# Swapping residues in a nanobody against a HigB toxin

The target is a type II toxin-antitoxin system HigB family toxin from Bacteroidota.

Target sequence: MKVHLIKESTIDRFTLDHARSKSSFDEWLKKLKTAIWHSPADIRGSYPAADLLGNGSDRVIFDIGGNNYHMVCKYFFGPNRVHLSICWIGTHAEYTHLCRRGLQYPIYIY

Starting nanobody binder, numbered sequentially along the chain: QVQLQESGGGLVQAGGSLRLSCAASGSVSNLILAGWYRQAPGKQREFVAISMRNFEMYAGSVKGRFTISRDNAKNTVYLQMNSLEPEDTAVYYCNVGQGDDDYWGQGTQVTVSA

Here is the predicted structure of the unmutated complex.
Amino acid sequence: MKVHLIKESTIDRFTLDHARSKSSFDEWLKKLKTAIWHSPADIRGSYPAADLLGNGSDRVIFDIGGNNYHMVCKYFFGPNRVHLSICWIGTHAEYTHLCRRGLQYPIYIY
Amino acid sequence: QVQLQESGGGLVQAGGSLRLSCAASGSVSNLILAGWYRQAPGKQREFVAISMRNFEMYAGSVKGRFTISRDNAKNTVYLQMNSLEPEDTAVYYCNVGQGDDDYWGQGTQVTVSA
Repeated sequence: MKVHLIKESTIDRFTLDHARSKSSFDEWLKKLKTAIWHSPADIRGSYPAADLLGNGSDRVIFDIGGNNYHMVCKYFFGPNRVHLSICWIGTHAEYTHLCRRGLQYPIYIY
Repeated sequence: QVQLQESGGGLVQAGGSLRLSCAASGSVSNLILAGWYRQAPGKQREFVAISMRNFEMYAGSVKGRFTISRDNAKNTVYLQMNSLEPEDTAVYYCNVGQGDDDYWGQGTQVTVSA
């Protein structure tokens, strides 16, 4: 199934505040446009470094710009498309503190 | 190398309000995350409230009654506690994240009488 990214403009707002991230997000978006996923495991086929959180969370963490930025997403495999929601974007330092508190599971701020 | 000092605790009657303050000092630069936790006697320390760059999150038991805020110019974190109940009685701890490190205050006692 093709992937539908919900509220892509969220990335634009983040890159305005983090200009060094823009080229890495553009590369990530370009790869997403050609992605075909039938199950959550296929996400790692497109993004080998992606972290599938499990525990019924339906969440995946993308590394953007190597280890500089992280994007927490929630996926939903619909009948015809995979819907991908952006839950949170931040720097590696912010992500480290988020994860120490287990917030990567419940966070959804967009 | 960051020290946290909580203040504003005390004794209050049920339905009352308190404002806790947490002043950060020392090598303070960018407080990535700020939060409040509490511990009642014989219980584990529990999450109360957290603030990060663009979100706040509250424990279900305090949502709508407590508000976390920050004054970055003063390096101070606040917890406004309204409609206090006896079950809010605990030692309240401030927590901040900076760089790769977490820092904790020594706590301030809040006691809510019936």

All structures and outcomes here come from computation, not experiment.

## 1. Q98Y and D101N

Q: Would this mutant be expected to lose grip on the target?

A: No, its predicted grip stays about the same. Before and after, both CDR3 positions only graze target His97, with binder position 101 also brushing target Arg100. The starting design remains the running best.

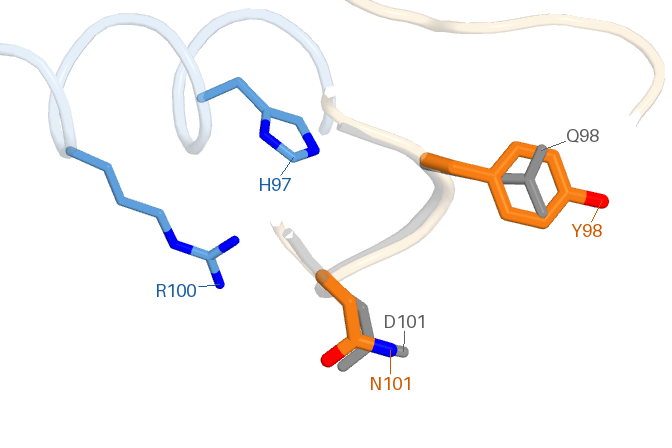
Q98Y and D101N beside target His97 and Arg100, with old side chains gray, new ones orange and target residues blue. In every panel, a dashed line is a polar contact in that particular model; the text goes by what most predictions agree on, which may be fewer bonds.

## 2. L33E and G99F

Q: Should this count as a predicted gain-of-binding mutant?

A: No, it loses heavily. Binder Leu33, in CDR1, originally packs against target His97 and Arg101, while the binder's Gly99 backbone hydrogen-bonds to that histidine. The mutant cannot be placed reliably, so no contacts explain the loss. Both swaps are dropped.

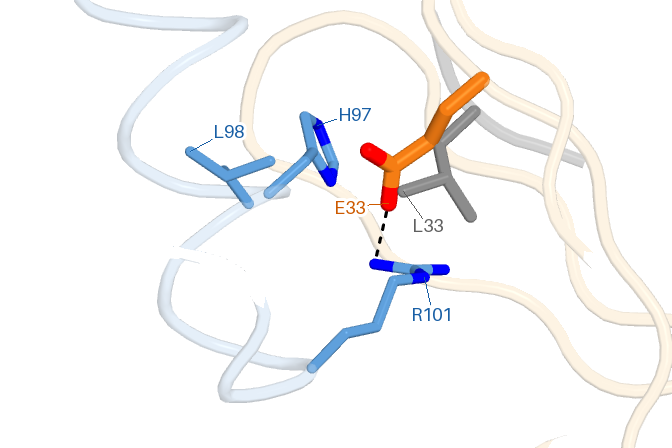
L33E beside target His97, Leu98 and Arg101.

## 3. L33I and D101A

Q: Is predicted binding lower or higher after these swaps?

A: Higher, making this the running best. Binder Ile33 rests against target His97 and Arg101 as leucine does, and binder Ala101 remains peripheral. Isoleucine's branching may fit better, but the contacts do not single out either swap.

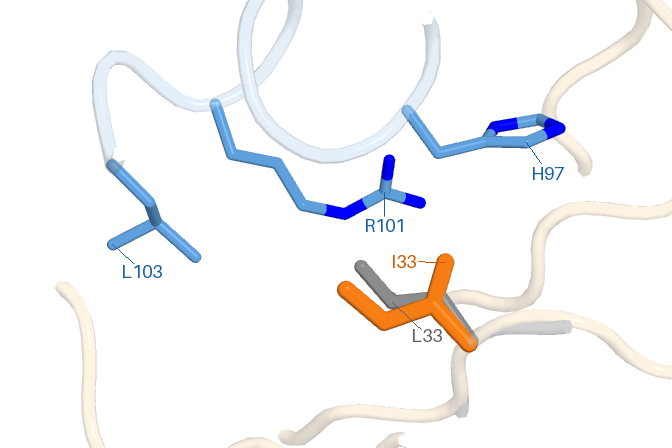
L33I beside target His97, Arg101 and Leu103.

## 4. F55G and D102E

Q: Would the modelled grip loosen with these swaps?

A: No, it tightens, and both carry forward. In CDR2, glycine gives up Phe55's packing against target Trp88, Ile107 and Ile109. In CDR3, Asp102's links to target His97, Arg100 and Arg101 give way to Glu102 packing and salt-bridging with Arg101 alone.

The binder's framework residues Tyr37 and Phe47 now reach target Arg101 and Leu103, respectively. The binder may be settling differently, though neither swap can be credited separately.

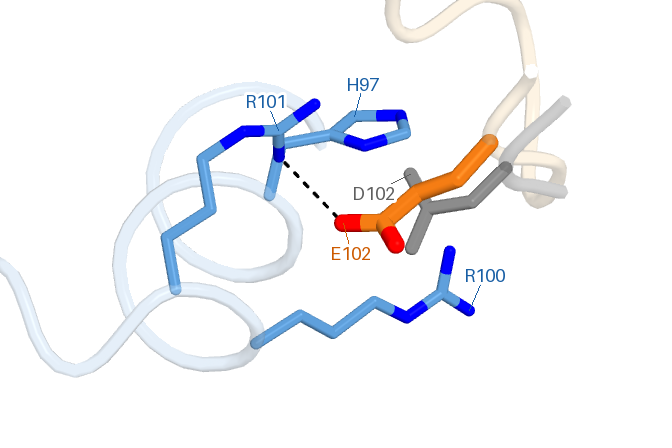
D102E beside target His97, Arg100 and Arg101.

## 5. I33T and D100P

Q: Is this mutant predicted to gain binding?

A: No, it loses binding and is discarded. Binder Pro100 preserves the backbone hydrogen bond to target Arg100, but the smaller, polar Thr33 hardly reaches target His97 and leaves Arg101. Binder Met52 and Arg53 also lose target Glu94. Poorer packing is a plausible cause.

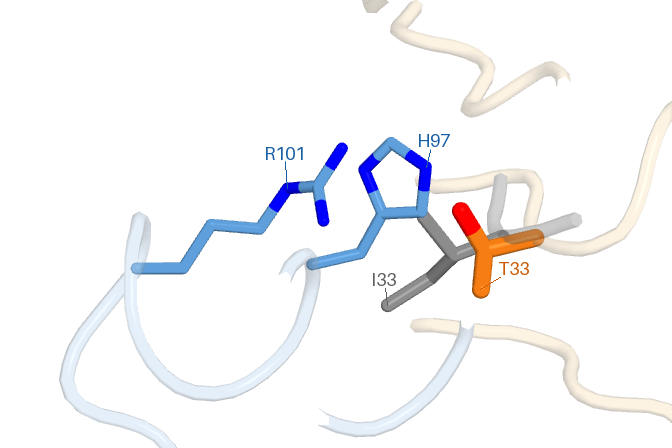
I33T beside target His97 and Arg101.

## 6. A101D

Q: Does computed binding fall or rise after this swap?

A: It rises, giving a new running best. Like alanine, the restored binder Asp101 only skims target His97 and Arg100, so contacts do not explain the gain. The reversal does suggest that L33I drives the improvement in mutant 3.

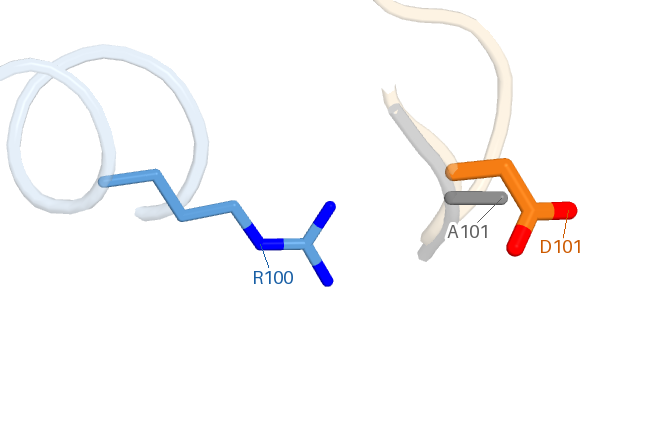
A101D beside target Arg100.

## 7. V96A

Q: Would this mutant's predicted hold on the target weaken?

A: No, it is essentially unchanged. Either side chain at this CDR3 position scarcely meets target Arg101, so trimming it probably costs little. The binder keeps Val96.

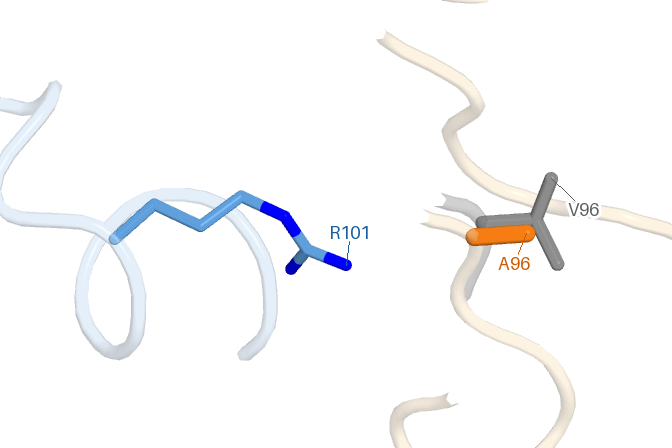
V96A beside target Arg101.

## 8. I33V

Q: Should this swap be considered a modelled gain in binding?

A: No, it is a loss, and Ile33 stays. Valine still packs against target His97 and Arg101, but binder Asn95 loses its hydrogen bond to Arg101, and binder Ile32 shifts from target Glu94 to Ala93. One carbon fewer seems enough to unsettle the neighbors.

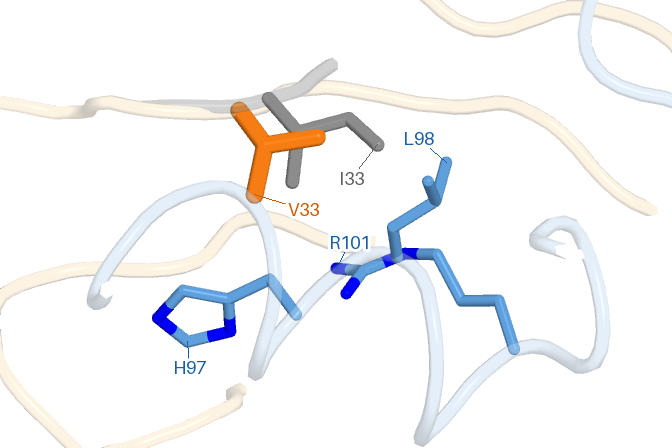
I33V beside target His97, Leu98 and Arg101.

## 9. I32L and G55R

Q: Is binding expected to be lower or higher in this mutant?

A: Much lower, so neither swap is kept. In CDR1, Leu32 trades target Glu94 for Ala93 while retaining His97. Binder Arg55 packs against target Ile109 and Tyr110 and hydrogen-bonds to the Ile89 backbone, which binder Asn54 releases. The long arginine may displace its neighbor, though either swap could be responsible.

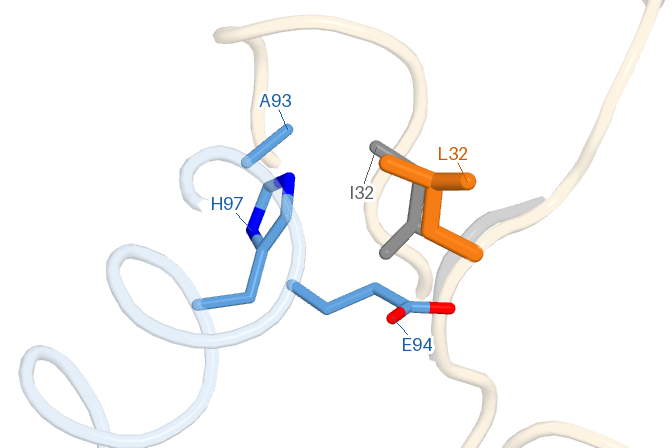
I32L beside target Ala93, Glu94 and His97.

## 10. I33Y and M52L

Q: Would these swaps loosen the computed grip?

A: Yes, greatly, and both are dropped. Binder Tyr33 keeps target His97 but loses Arg101. In CDR2, Met52 lies against target Trp88, Glu94 and Leu98, whereas leucine only brushes Trp88, Ile107 and Ile109. Methionine's flexible, unbranched chain may suit this patch better.

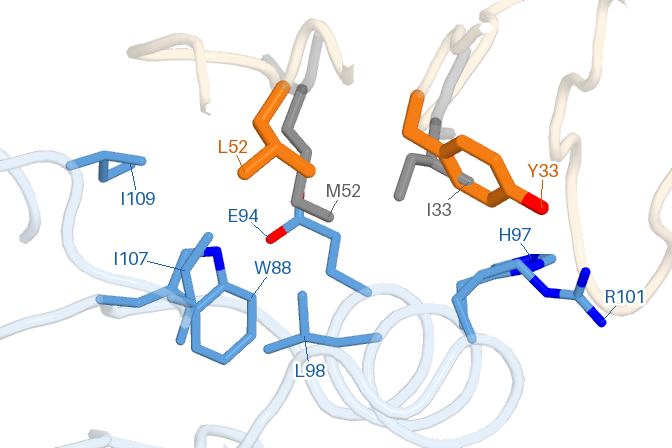
I33Y and M52L among target Trp88, Glu94, His97, Leu98 and Arg101.

## 11. I33Y

Q: Alone, is this a predicted gain-of-binding swap?

A: No, it loses binding and is set aside. The ring packs against target His97 and Arg101, but that arginine loses its hydrogen bond with binder Asn95 and its packing with binder Glu102, perhaps through crowding. The drop is smaller than in mutant 10, implying that M52L adds harm there.

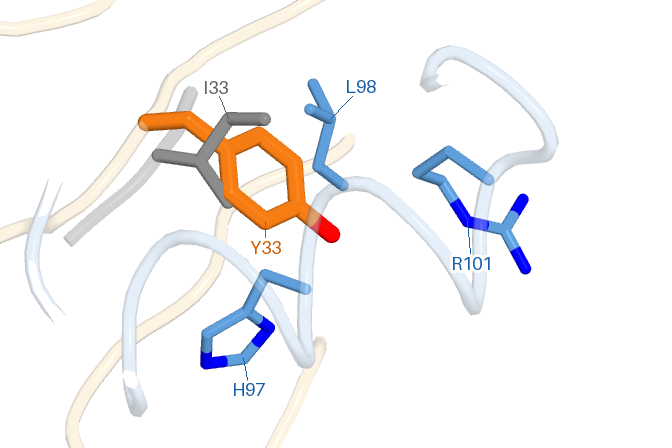
I33Y beside target His97, Leu98 and Arg101.

## 12. G97A

Q: Is modelled binding lower or higher after this swap?

A: Neither; it is much the same, so binder Gly97 stays. Alanine's methyl turns a glancing CDR3 contact with target His97 into packing. However, binder Ile33 leaves target Arg101, binder Ile50 leaves target Leu103, and binder Arg53 loses its salt bridge to target Glu94. Gains and losses may cancel.

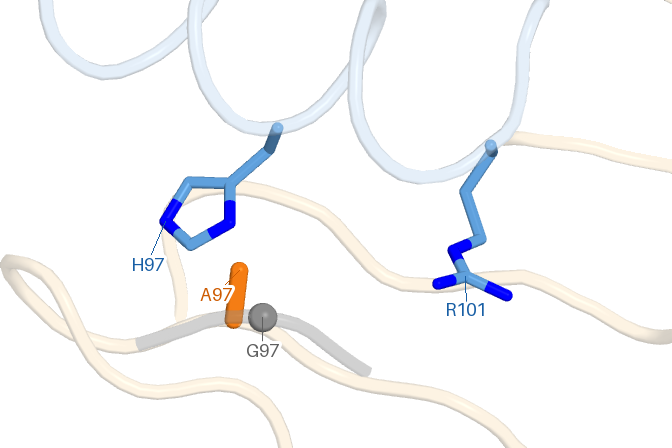
G97A beside target His97 and Arg101.

## 13. G55D and E102Q

Q: Would this mutant be predicted to lose its grip?

A: Yes, by a wide margin, and it is discarded. Neutral binder Gln102 packs against target Arg101 but cannot form glutamate's salt bridge. Binder Asp55 now presses on target Ile109, while binder Asn54 loses its bond to the target's Ile89 backbone. Either change could account for the drop.

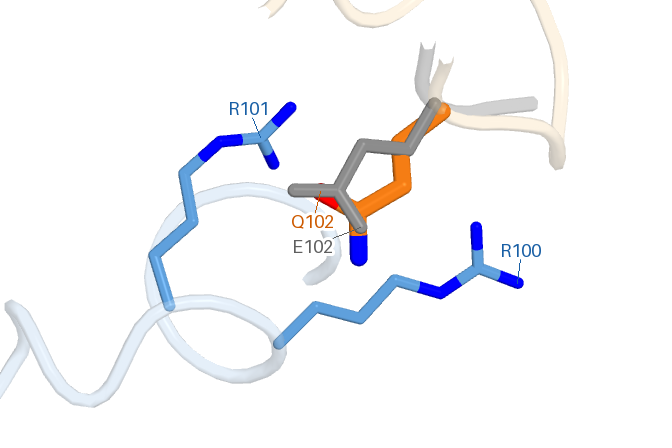
E102Q beside target Arg100 and Arg101.

## 14. I50W and N54S

Q: Do these CDR2 swaps count as a computed gain in binding?

A: No, they bring a large loss and are dropped. Binder Trp50 extends isoleucine's contact with target Leu103 to Leu98 and Ile107. Binder Ser54 hydrogen-bonds to target Trp88 and Glu94 instead of the Ile89 backbone, and binder Arg53 loses its salt bridge. Despite the added contacts, the bulky ring may force a poorer fit.

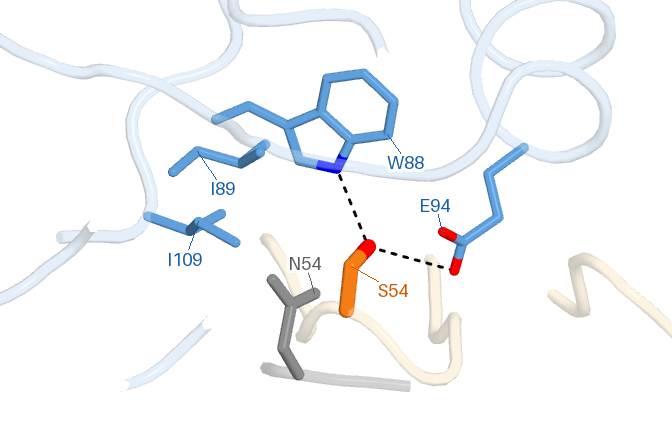
N54S beside target Trp88, Ile89, Glu94 and Ile109.

## 15. R53Y and D100Q

Q: Does predicted binding go down or up in this mutant?

A: Down, leaving the running best unchanged. Binder Gln100 retains the backbone bond to target Arg100. Binder Tyr53 gives up the salt bridge with target Glu94 to lie against Asp17 and His18, while binder Met52 and Met57 each lose a partner. These CDR2 shifts may matter, as may the lost charge at binder position 100.

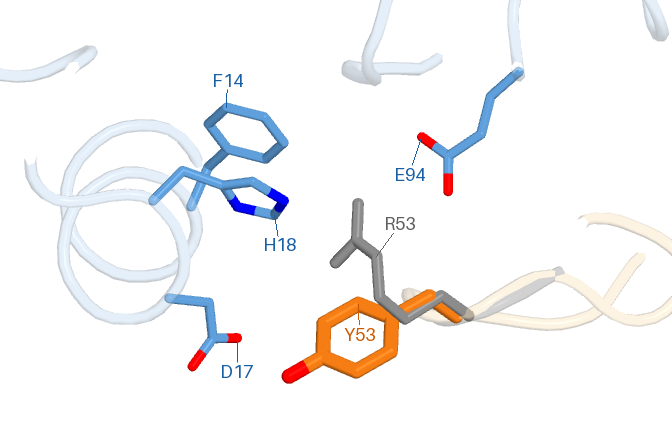
R53Y beside target Phe14, Asp17, His18 and Glu94.

## 16. I33F

Q: Would this swap be expected to weaken the binder's hold?

A: Yes, sharply, so Ile33 remains. Phenylalanine packs against the same target His97 and Arg101, leaving the loss unexplained by contacts. Together with tyrosine's result, it suggests that aromatic rings fit poorly here.

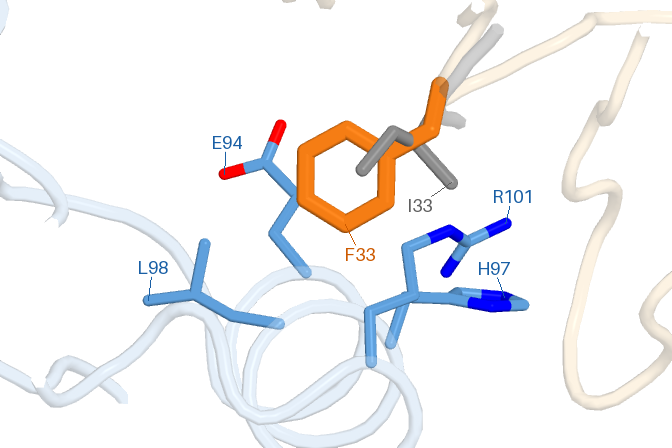
I33F beside target Glu94, His97, Leu98 and Arg101.

## 17. N54L and N95D

Q: Is this a gain-of-binding mutant in the predictions?

A: No, it is about neutral and is not adopted. In CDR3, Asp95 turns a hydrogen bond with target Arg101 into a salt bridge. Binder Leu54 exchanges the bond to target Ile89 for packing against Thr10, Trp88 and Ile109 and a backbone bond to Arg13. Binder Arg53 loses its salt bridge, so the changes may offset one another.

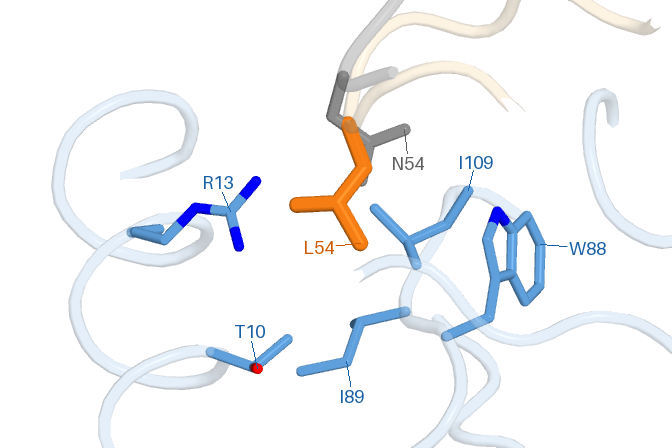
N54L beside target Thr10, Arg13, Trp88, Ile89 and Ile109.

## 18. I32T

Q: Is computed binding lower or higher with this swap?

A: Lower, so binder Ile32 stays. Threonine still meets target Glu94 and His97 but offers less nonpolar surface, which may weaken the packing. Binder Glu102 also shifts its packing from target Arg101 to Arg100 and gains a hydrogen bond to His97.

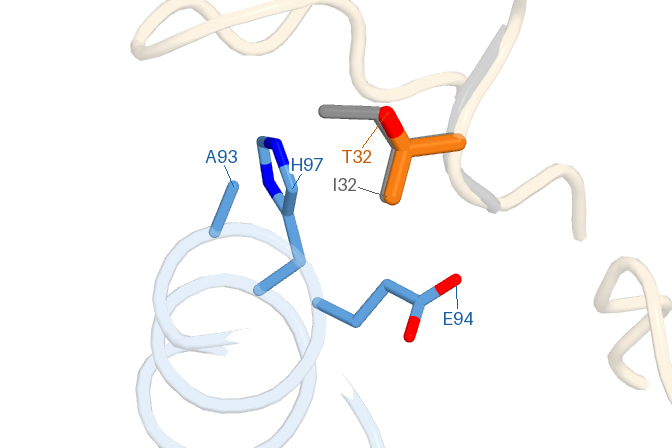
I32T beside target Ala93, Glu94 and His97.

## What this target wants

The overall best is mutant 6, which carries L33I, F55G and D102E. It has a confidently modelled interface and is predicted to bind far better than the starting design.

Final sequence: QVQLQESGGGLVQAGGSLRLSCAASGSVSNLIIAGWYRQAPGKQREFVAISMRNGEMYAGSVKGRFTISRDNAKNTVYLQMNSLEPEDTAVYYCNVGQGDDEYWGQGTQVTVSA

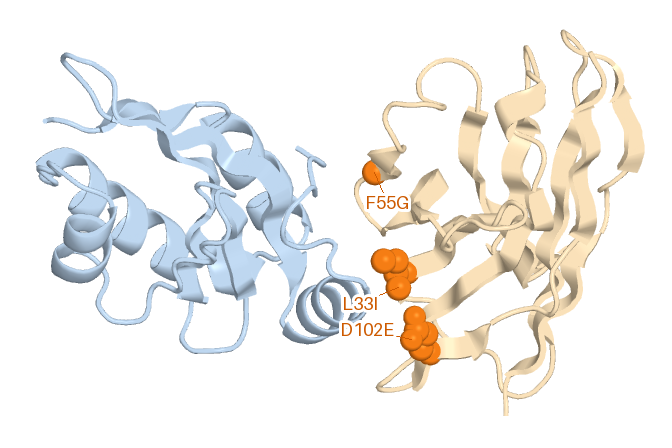
The whole final complex, with the target pale blue, the binder pale orange and side chains that differ from the start as orange spheres.

The predictions favor medium-sized aliphatic side chains against the target helix bearing Glu94, His97 and Arg101, supplied by binder Ile32 and Ile33. Target Arg101 also takes a hydrogen bond from binder Asn95 and a salt bridge from Glu102. The binder's backbone at Gly99 and Asp100 bonds to target His97 and Arg100, and aspartate outperforms alanine at binder position 101.

Nonpolar binder residues cover the neighboring surface: Met52 against target Trp88 and Leu98, Phe47 and Ile50 against Leu103, and Met57 against Pro106, Ile107 and Ile109. Binder Arg53 pairs with target Glu94 and binder Asn54 with the target's Ile89 backbone, although both links can be lost in a neutral mutant.

The predictions most clearly disfavor aromatic or smaller residues at binder position 33 and threonine at 32. On the weaker evidence of paired swaps, they also argue against leucine at 52, tryptophan at 50, a charged residue replacing Gly55 and removing the charge at 102.